Researcher: The target is a DUF304 domain-containing protein from Tsukamurella.

Target sequence: MSDLSWPAARIVGRTAIRGYLELGDSHLRFRPAGLAAKMQGAPFAVQLRHLAGAGVVETTGLLRRGKHRLCVTLGDASEQVFDVSRPDEVAAAIRERIPGGAA

Starting nanobody, numbered sequentially: QVQLQESGGGLVQAGGSLRLSCAASGITFDIAYMAWYRQTPGKQRERIAIILRSGYTYYVDSVKGRFTISRDDAKNTMYLQMNSLIPEDTAVYYCNLAIFSGSRLEDFWGRGTQVTVSS

The predicted pose of the binder on its target:
């Protein structure tokens, strides 16, 4: 399959680190933009076989309006949250590549 | 409607073994994972084992090497093999199943089965 890439921001606490979310055949990766973002410990890579799920979560914004973000959950219960365009479509693309999902 | 039914709990002496089963019915969505939780009185429910869609498994340290989670996809049934039981394993054990429902995960729970380990 072709690798997919989306502009994204990785949400770490209150900080949004801009970069790219990349989906390959076996890994999901986040590559921060710029050297300073990388030095803040923002890179992320996980094998898809270790994902419990990928979905959309609503987070509270400044005006109390929900913001829909991509949430990736790992088997150890940790979560990674991203700001991306059309997070439902990105979540579906990730889920489709999680091993064991093909009927 | 998704329904989960645990079986296999009971009283066992320390050092003994039990096998818990969780049968799932009414599943019309894609299963994301299955898990076992346990709860002792006065404490929060703790996830002790999970089996992912990929078949990969994770355990908390207190049960690693003694407990084994597995599943039979043809029967929609999950198992927990519990060996070398100790009194600290005494708890109500709950089956948990998560499905993909649109853009979200939705959790379902069994009613629980008591496991009591005597010294």

Modeller: All structures and binding outcomes here are computed predictions, not assay measurements.

Researcher: What comes of mutating the binder's arginine 53 to threonine and arginine 104 to methionine?

Modeller: Predicted binding is much weaker. Originally, Arg53 in CDR2 rests against target Ile98, Gly100 and Gly101, while Arg104 in CDR3 hydrogen-bonds to the backbone of target Val56. The variant has no reliable placement to show which change matters, and the start remains the working design.

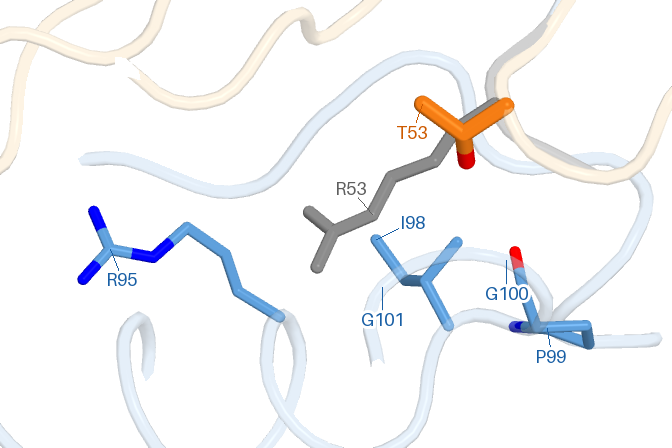
Arginine 53 to threonine, overlaid on the earlier pose near target Ile98 to Gly101, with the old side chain gray, the new orange and target residues blue. Only one of the repeated predictions is pictured each time, with dashes for its possible hydrogen bonds; the text goes by what most predictions agree on, which may be fewer bonds.

Researcher: And arginine 53 to lysine, tyrosine 56 to aspartate and tyrosine 58 to phenylalanine?

Modeller: This scores below the working design. Lys53 keeps arginine's packing and adds a backbone hydrogen bond to target Gly101. Asp56 trades packing against target Arg49 and His50 for a salt bridge to Arg49, and Phe58 lacks the hydroxyl that bonded to His50. The gains may not repay the losses around that histidine.

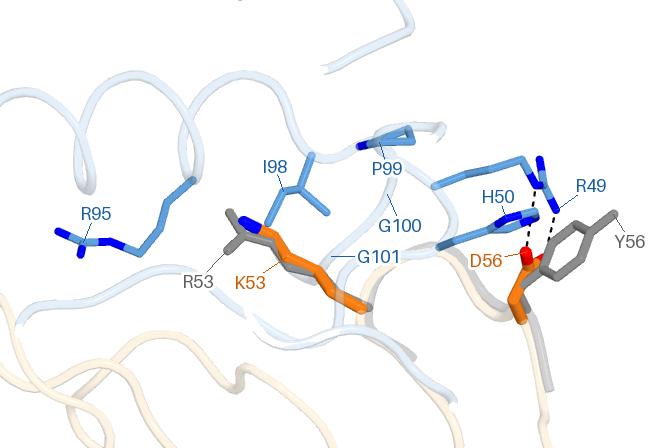
Arginine 53 to lysine and tyrosine 56 to aspartate, with target Arg49, His50 and Gly101.

Researcher: What about phenylalanine 29 to glycine, phenylalanine 100 to tyrosine and serine 101 to glutamate?

Modeller: Computed binding goes up, and all three carry forward. Binder Phe100 lay against target Gly53 and Arg95; Tyr100 keeps only Arg95. The other two positions make no lasting contact before or after, so the contacts don't explain the gain.

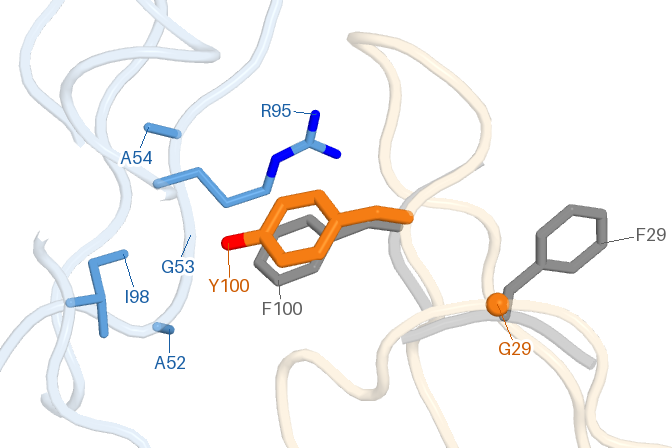
Phenylalanine 100 to tyrosine and phenylalanine 29 to glycine, with target Gly53 and Arg95.

Researcher: How do arginine 53 to threonine, tyrosine 100 to leucine and arginine 104 to methionine fare?

Modeller: The modelled interaction gets far weaker, with no dependable pose. Binder Arg104 has no steady contact in the working design, so likelier causes are losing the Tyr100 ring against target Arg95, or Arg53 against target Ile98 and Gly100.

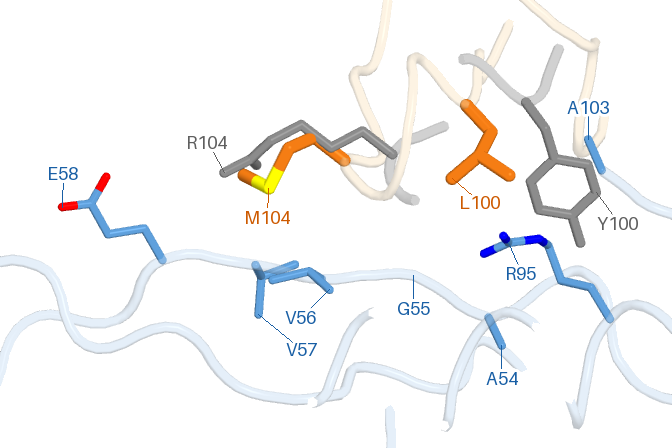
Tyrosine 100 to leucine and arginine 104 to methionine, with target Val56 and Arg95.

Researcher: And arginine 53 to threonine with alanine 98 to glycine and aspartate 107 to glutamate?

Modeller: This scores above the working design and replaces it. Thr53 gives up target Ile98 but hydrogen-bonds to the Pro99 backbone and touches Gly100 and Gly101 in that loop. Binder positions 98 and 107 still make no steady contact. Elsewhere, binder Asp30 gains a salt bridge to target Arg95, and binder Leu105 meets target Gly53. Threonine alone therefore seems unlikely to explain the earlier losses.

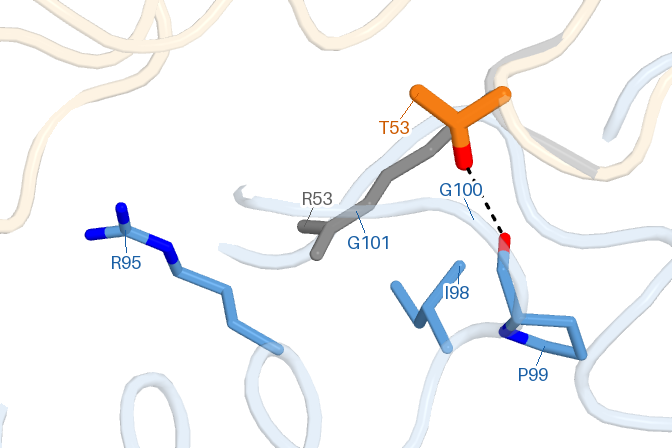
Arginine 53 to threonine, with target Pro99, Gly100 and Gly101.

Researcher: What follows from threonine 53 to arginine and tyrosine 58 to isoleucine?

Modeller: Predicted binding is stronger, and both are kept. Arg53 regains target Ile98 and hydrogen-bonds to the target backbone at Arg95 instead of Pro99. Ile58 stays against target Gly75 but cannot bond to His50. Binder Tyr100 gains target Gly53 and Ala54, while the binder's Asp30 and Leu105 contacts disappear. Neither mutation can be credited alone.

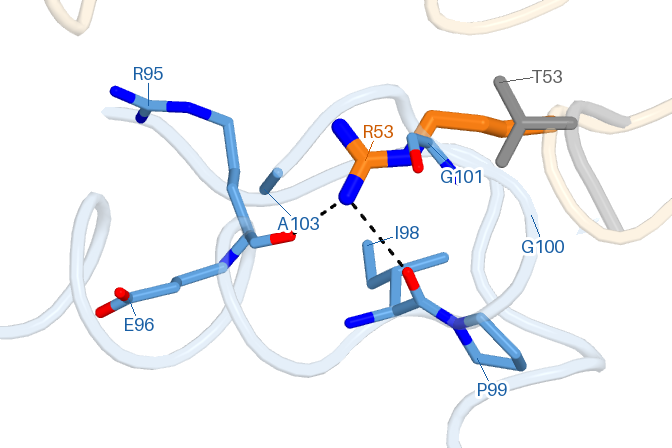
Threonine 53 to arginine, with target Arg95 and Ile98 to Gly101.

Researcher: What about tyrosine 33 to aspartate, tyrosine 56 to lysine and serine 103 to glycine?

Modeller: Computed binding drops sharply, and the placement is uncertain. Binder Tyr33 only grazed target Ala52, but Ser103 hydrogen-bonded to the target backbone at Val56 and Asp88. Glycine may loosen that hold, and Lys56 could repel target Arg49.

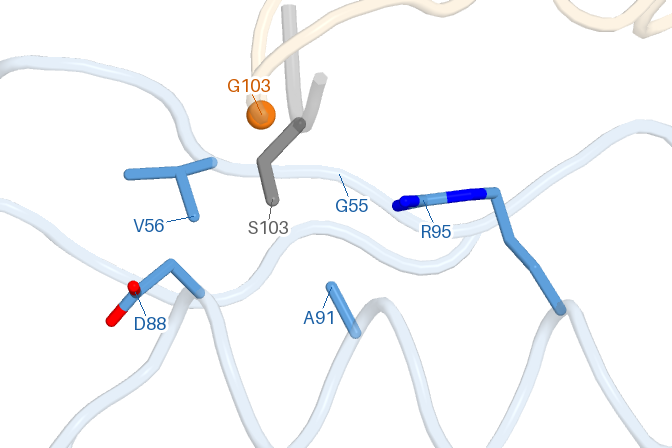
Serine 103 to glycine, overlaid on the earlier pose near target Val56 and Asp88.

Researcher: And isoleucine 58 to tyrosine, glycine 98 to alanine and glutamate 101 to lysine?

Modeller: The modelled interaction gets weaker. Tyr58 recovers its hydrogen bond to target His50 and contact with Asp76, while binder positions 98 and 101 have no steady partner either way. The contacts leave this decline unexplained.

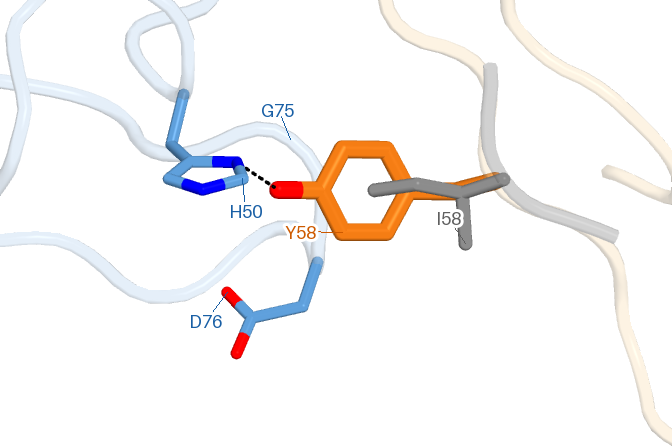
Isoleucine 58 to tyrosine, with target His50, Gly75 and Asp76.

Researcher: How about isoleucine 50 to arginine, leucine 52 to isoleucine and serine 54 to glutamate?

Modeller: The variant scores far below the working design and cannot be placed reliably. Binder Ile50 only brushed target Gly75, but Leu52 nestled against target His50, Ala52 and Gly75, and Ser54 bonded to the target backbone at Arg49 and Pro99. Larger or differently branched side chains may not fit there.

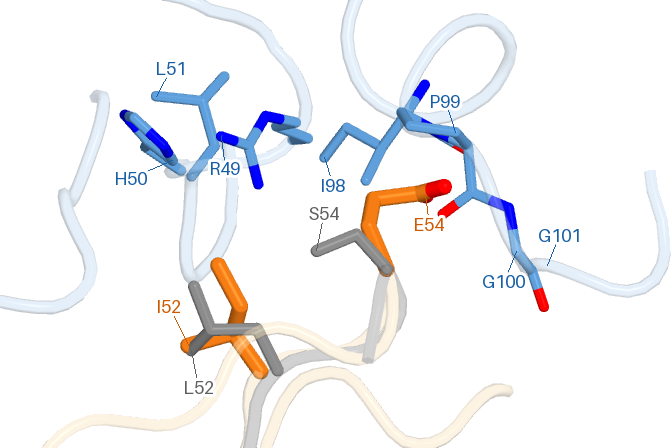
Leucine 52 to isoleucine and serine 54 to glutamate, overlaid on the earlier pose near target Arg49, His50 and Pro99.

Researcher: And isoleucine 58 to methionine, tyrosine 100 to alanine and glycine 102 to aspartate?

Modeller: Predicted binding is far weaker, with no trustworthy pose. Binder Ile58 touched target Gly75, Tyr100 covered the target's Gly53 to Gly55 strand and Arg95, and the Gly102 backbone bonded to that arginine. Alanine probably leaves the strand uncovered, though the other mutations may contribute.

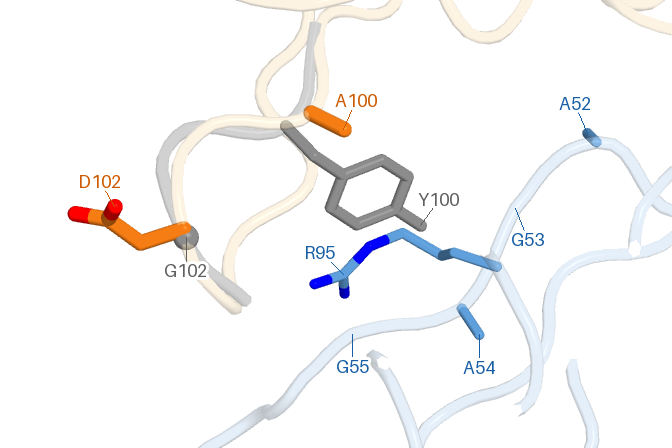
Tyrosine 100 to alanine and glycine 102 to aspartate, with target Gly53 to Gly55 and Arg95.

Researcher: What of tyrosine 33 to phenylalanine, arginine 53 to serine and glycine 102 to arginine?

Modeller: Computed binding is about unchanged, so the working design stays. Phe33 skims target Ala52 as tyrosine did. Ser53 exchanges arginine's contacts for a hydrogen bond to the target's Pro99 backbone, and Arg102 loses the bond to target Arg95. Binder Ser103 bonds to that arginine but loses packing on target Val56, while binder Asp30 reaches target Ala102. These shifts may cancel out.

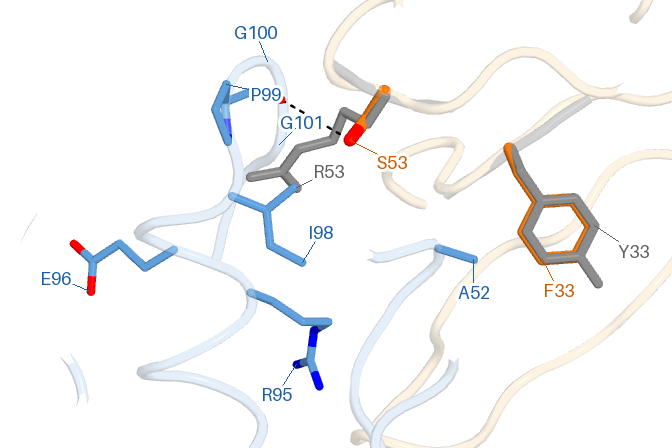
Arginine 53 to serine and tyrosine 33 to phenylalanine, with target Ala52, Arg95 and Pro99.

Researcher: And alanine 32 to leucine, isoleucine 50 to histidine and tyrosine 56 to tryptophan?

Modeller: The modelled interaction becomes much weaker. Binder Ala32 and Ile50 lightly touched target Ala52 and Gly75 respectively, and Tyr56 leaned on target Arg49 and His50. Added bulk may crowd this surface, but no reliable pose confirms it.

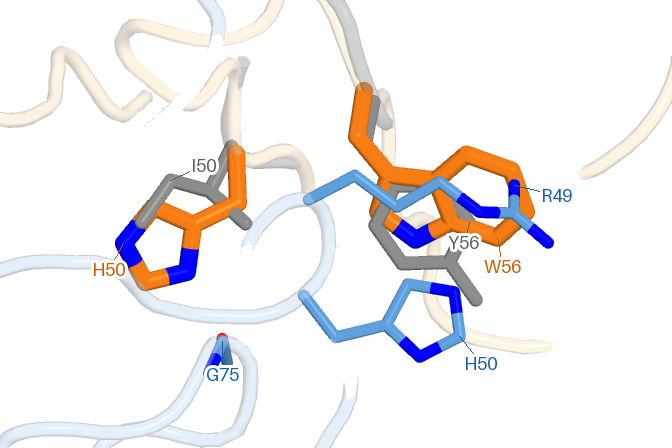
Tyrosine 56 to tryptophan and isoleucine 50 to histidine, with target Arg49, His50 and Gly75.

Researcher: What happens with tyrosine 33 to phenylalanine, leucine 52 to valine and tyrosine 56 to lysine?

Modeller: It scores far below the working design, without a settled placement. Phe33, near target Ala52, was tolerated earlier. More plausibly, the shorter Val52 cannot match leucine's reach to target His50 and Gly75, or Lys56 brings unwelcome positive charge beside target Arg49.

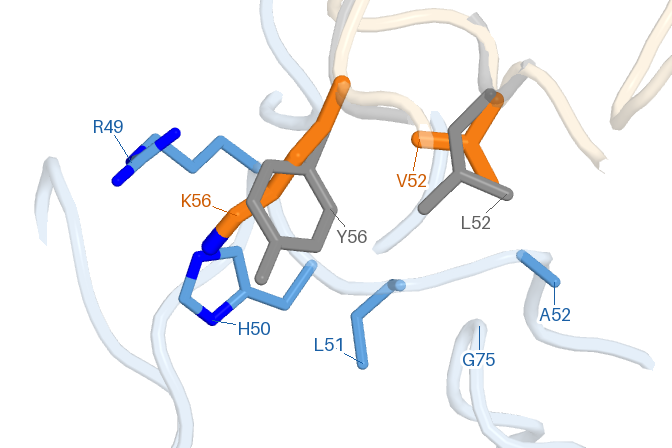
Leucine 52 to valine and tyrosine 56 to lysine, overlaid on the earlier pose near target Arg49, His50 and Gly75.

Researcher: And leucine 52 to glutamate, isoleucine 58 to valine and arginine 104 to glutamine?

Modeller: Computed binding goes down steeply, leaving the pose unclear. Binder Arg104 hardly reached target Val56, whereas Leu52 and Ile58 both sat against target Gly75. Putting a charge into leucine's packed position is probably costly.

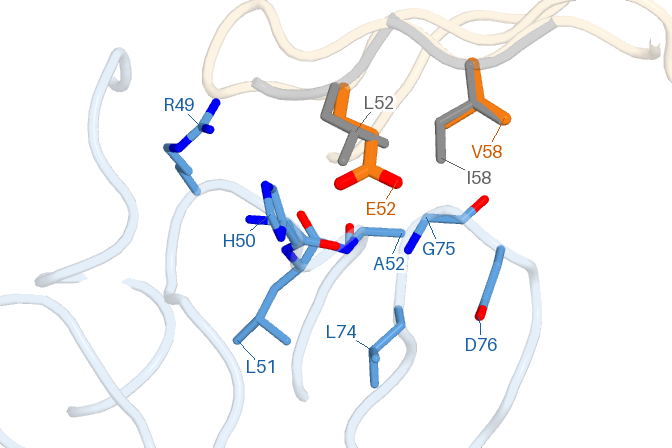
Leucine 52 to glutamate and isoleucine 58 to valine, overlaid on the earlier pose near target His50, Ala52 and Gly75.

Researcher: How do tyrosine 56 to phenylalanine, tyrosine 100 to valine and serine 103 to threonine do?

Modeller: Predicted binding is much weaker, and no convincing pose emerges. Phe56 retains a ring for target Arg49 and His50, but Val100 lacks tyrosine's broad face and the hydroxyl suited to bonding with the target's Ala54 backbone. Thr103's extra methyl might also crowd target Val56 or Asp88.

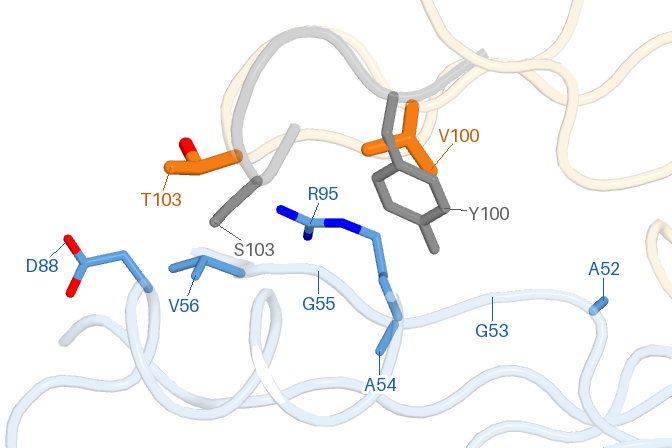
Serine 103 to threonine and tyrosine 100 to valine, with target Ala54, Val56 and Asp88.

Researcher: What about serine 54 to valine, tyrosine 56 to glycine and tyrosine 100 to methionine?

Modeller: The modelled interaction gets far weaker, and the binder sits differently. Val54 leaves target Arg49 and Pro99 for Gly53 to Gly55, Cys71 and Thr73. Binder Gly56 just grazes target Ala103, and Met100 moves to target Glu79. Removing these anchors together apparently undoes the original arrangement.

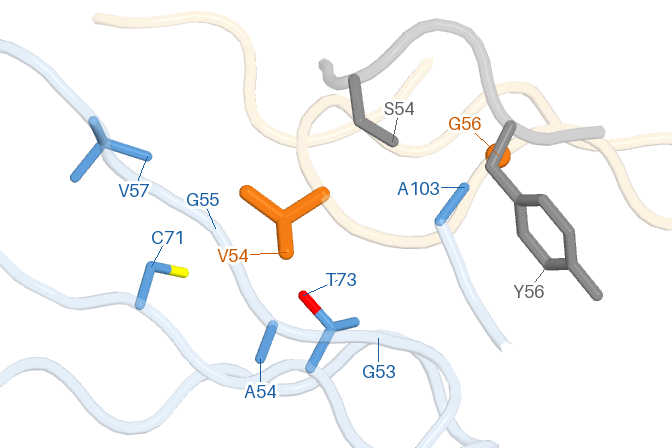
Serine 54 to valine and tyrosine 56 to glycine, with the old binder overlaid on the new pose near target Gly53 to Gly55, Cys71 and Thr73.

Researcher: Which design is best overall?

Modeller: The working design carrying phenylalanine 29 to glycine, tyrosine 58 to isoleucine, alanine 98 to glycine, phenylalanine 100 to tyrosine, serine 101 to glutamate and aspartate 107 to glutamate. Its predicted binding is much stronger than the start's, with a confidently modelled interface.

Its sequence: QVQLQESGGGLVQAGGSLRLSCAASGITGDIAYMAWYRQTPGKQRERIAIILRSGYTIYVDSVKGRFTISRDDAKNTMYLQMNSLIPEDTAVYYCNLGIYEGSRLEEFWGRGTQVTVSS

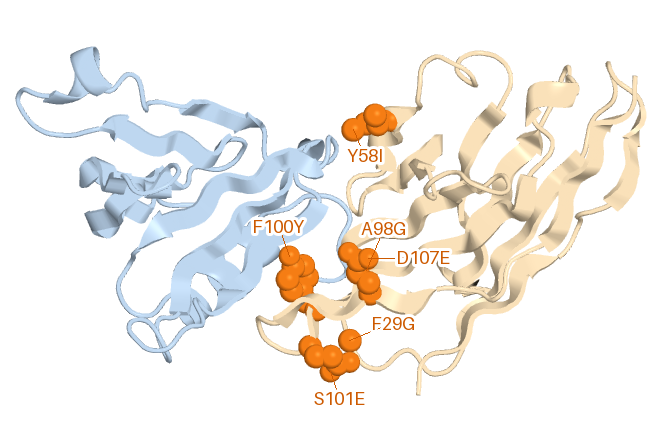
The final complex, with the target pale blue, the binder pale orange and side chains differing from the start as orange spheres.

Researcher: What does this target want from a binder?

Modeller: The predictions favor close packing and hydrogen bonds to its exposed backbone. In CDR2, that means Leu52 against target His50, Ala52 and Gly75, a small polar Ser54 between target Arg49 and Pro99, and Tyr56 over target Arg49 and His50. In CDR3, they favor aromatic Tyr100 across the target's Gly53 to Gly55 strand and Arg95, and compact Ser103 beside target Val56 and Asp88. Framework Arg47, never mutated, bonds to the target's Gly75 backbone.

Binder position 53 accepts arginine, threonine or serine in some combinations, and hydrophobic isoleucine suffices at 58. The predictions disfavor replacing Leu52, Ser54 or Ser103, putting charge at 56, removing the ring at 100, or placing bulky polar residues at 50, though each warning rests on mutations made in combination.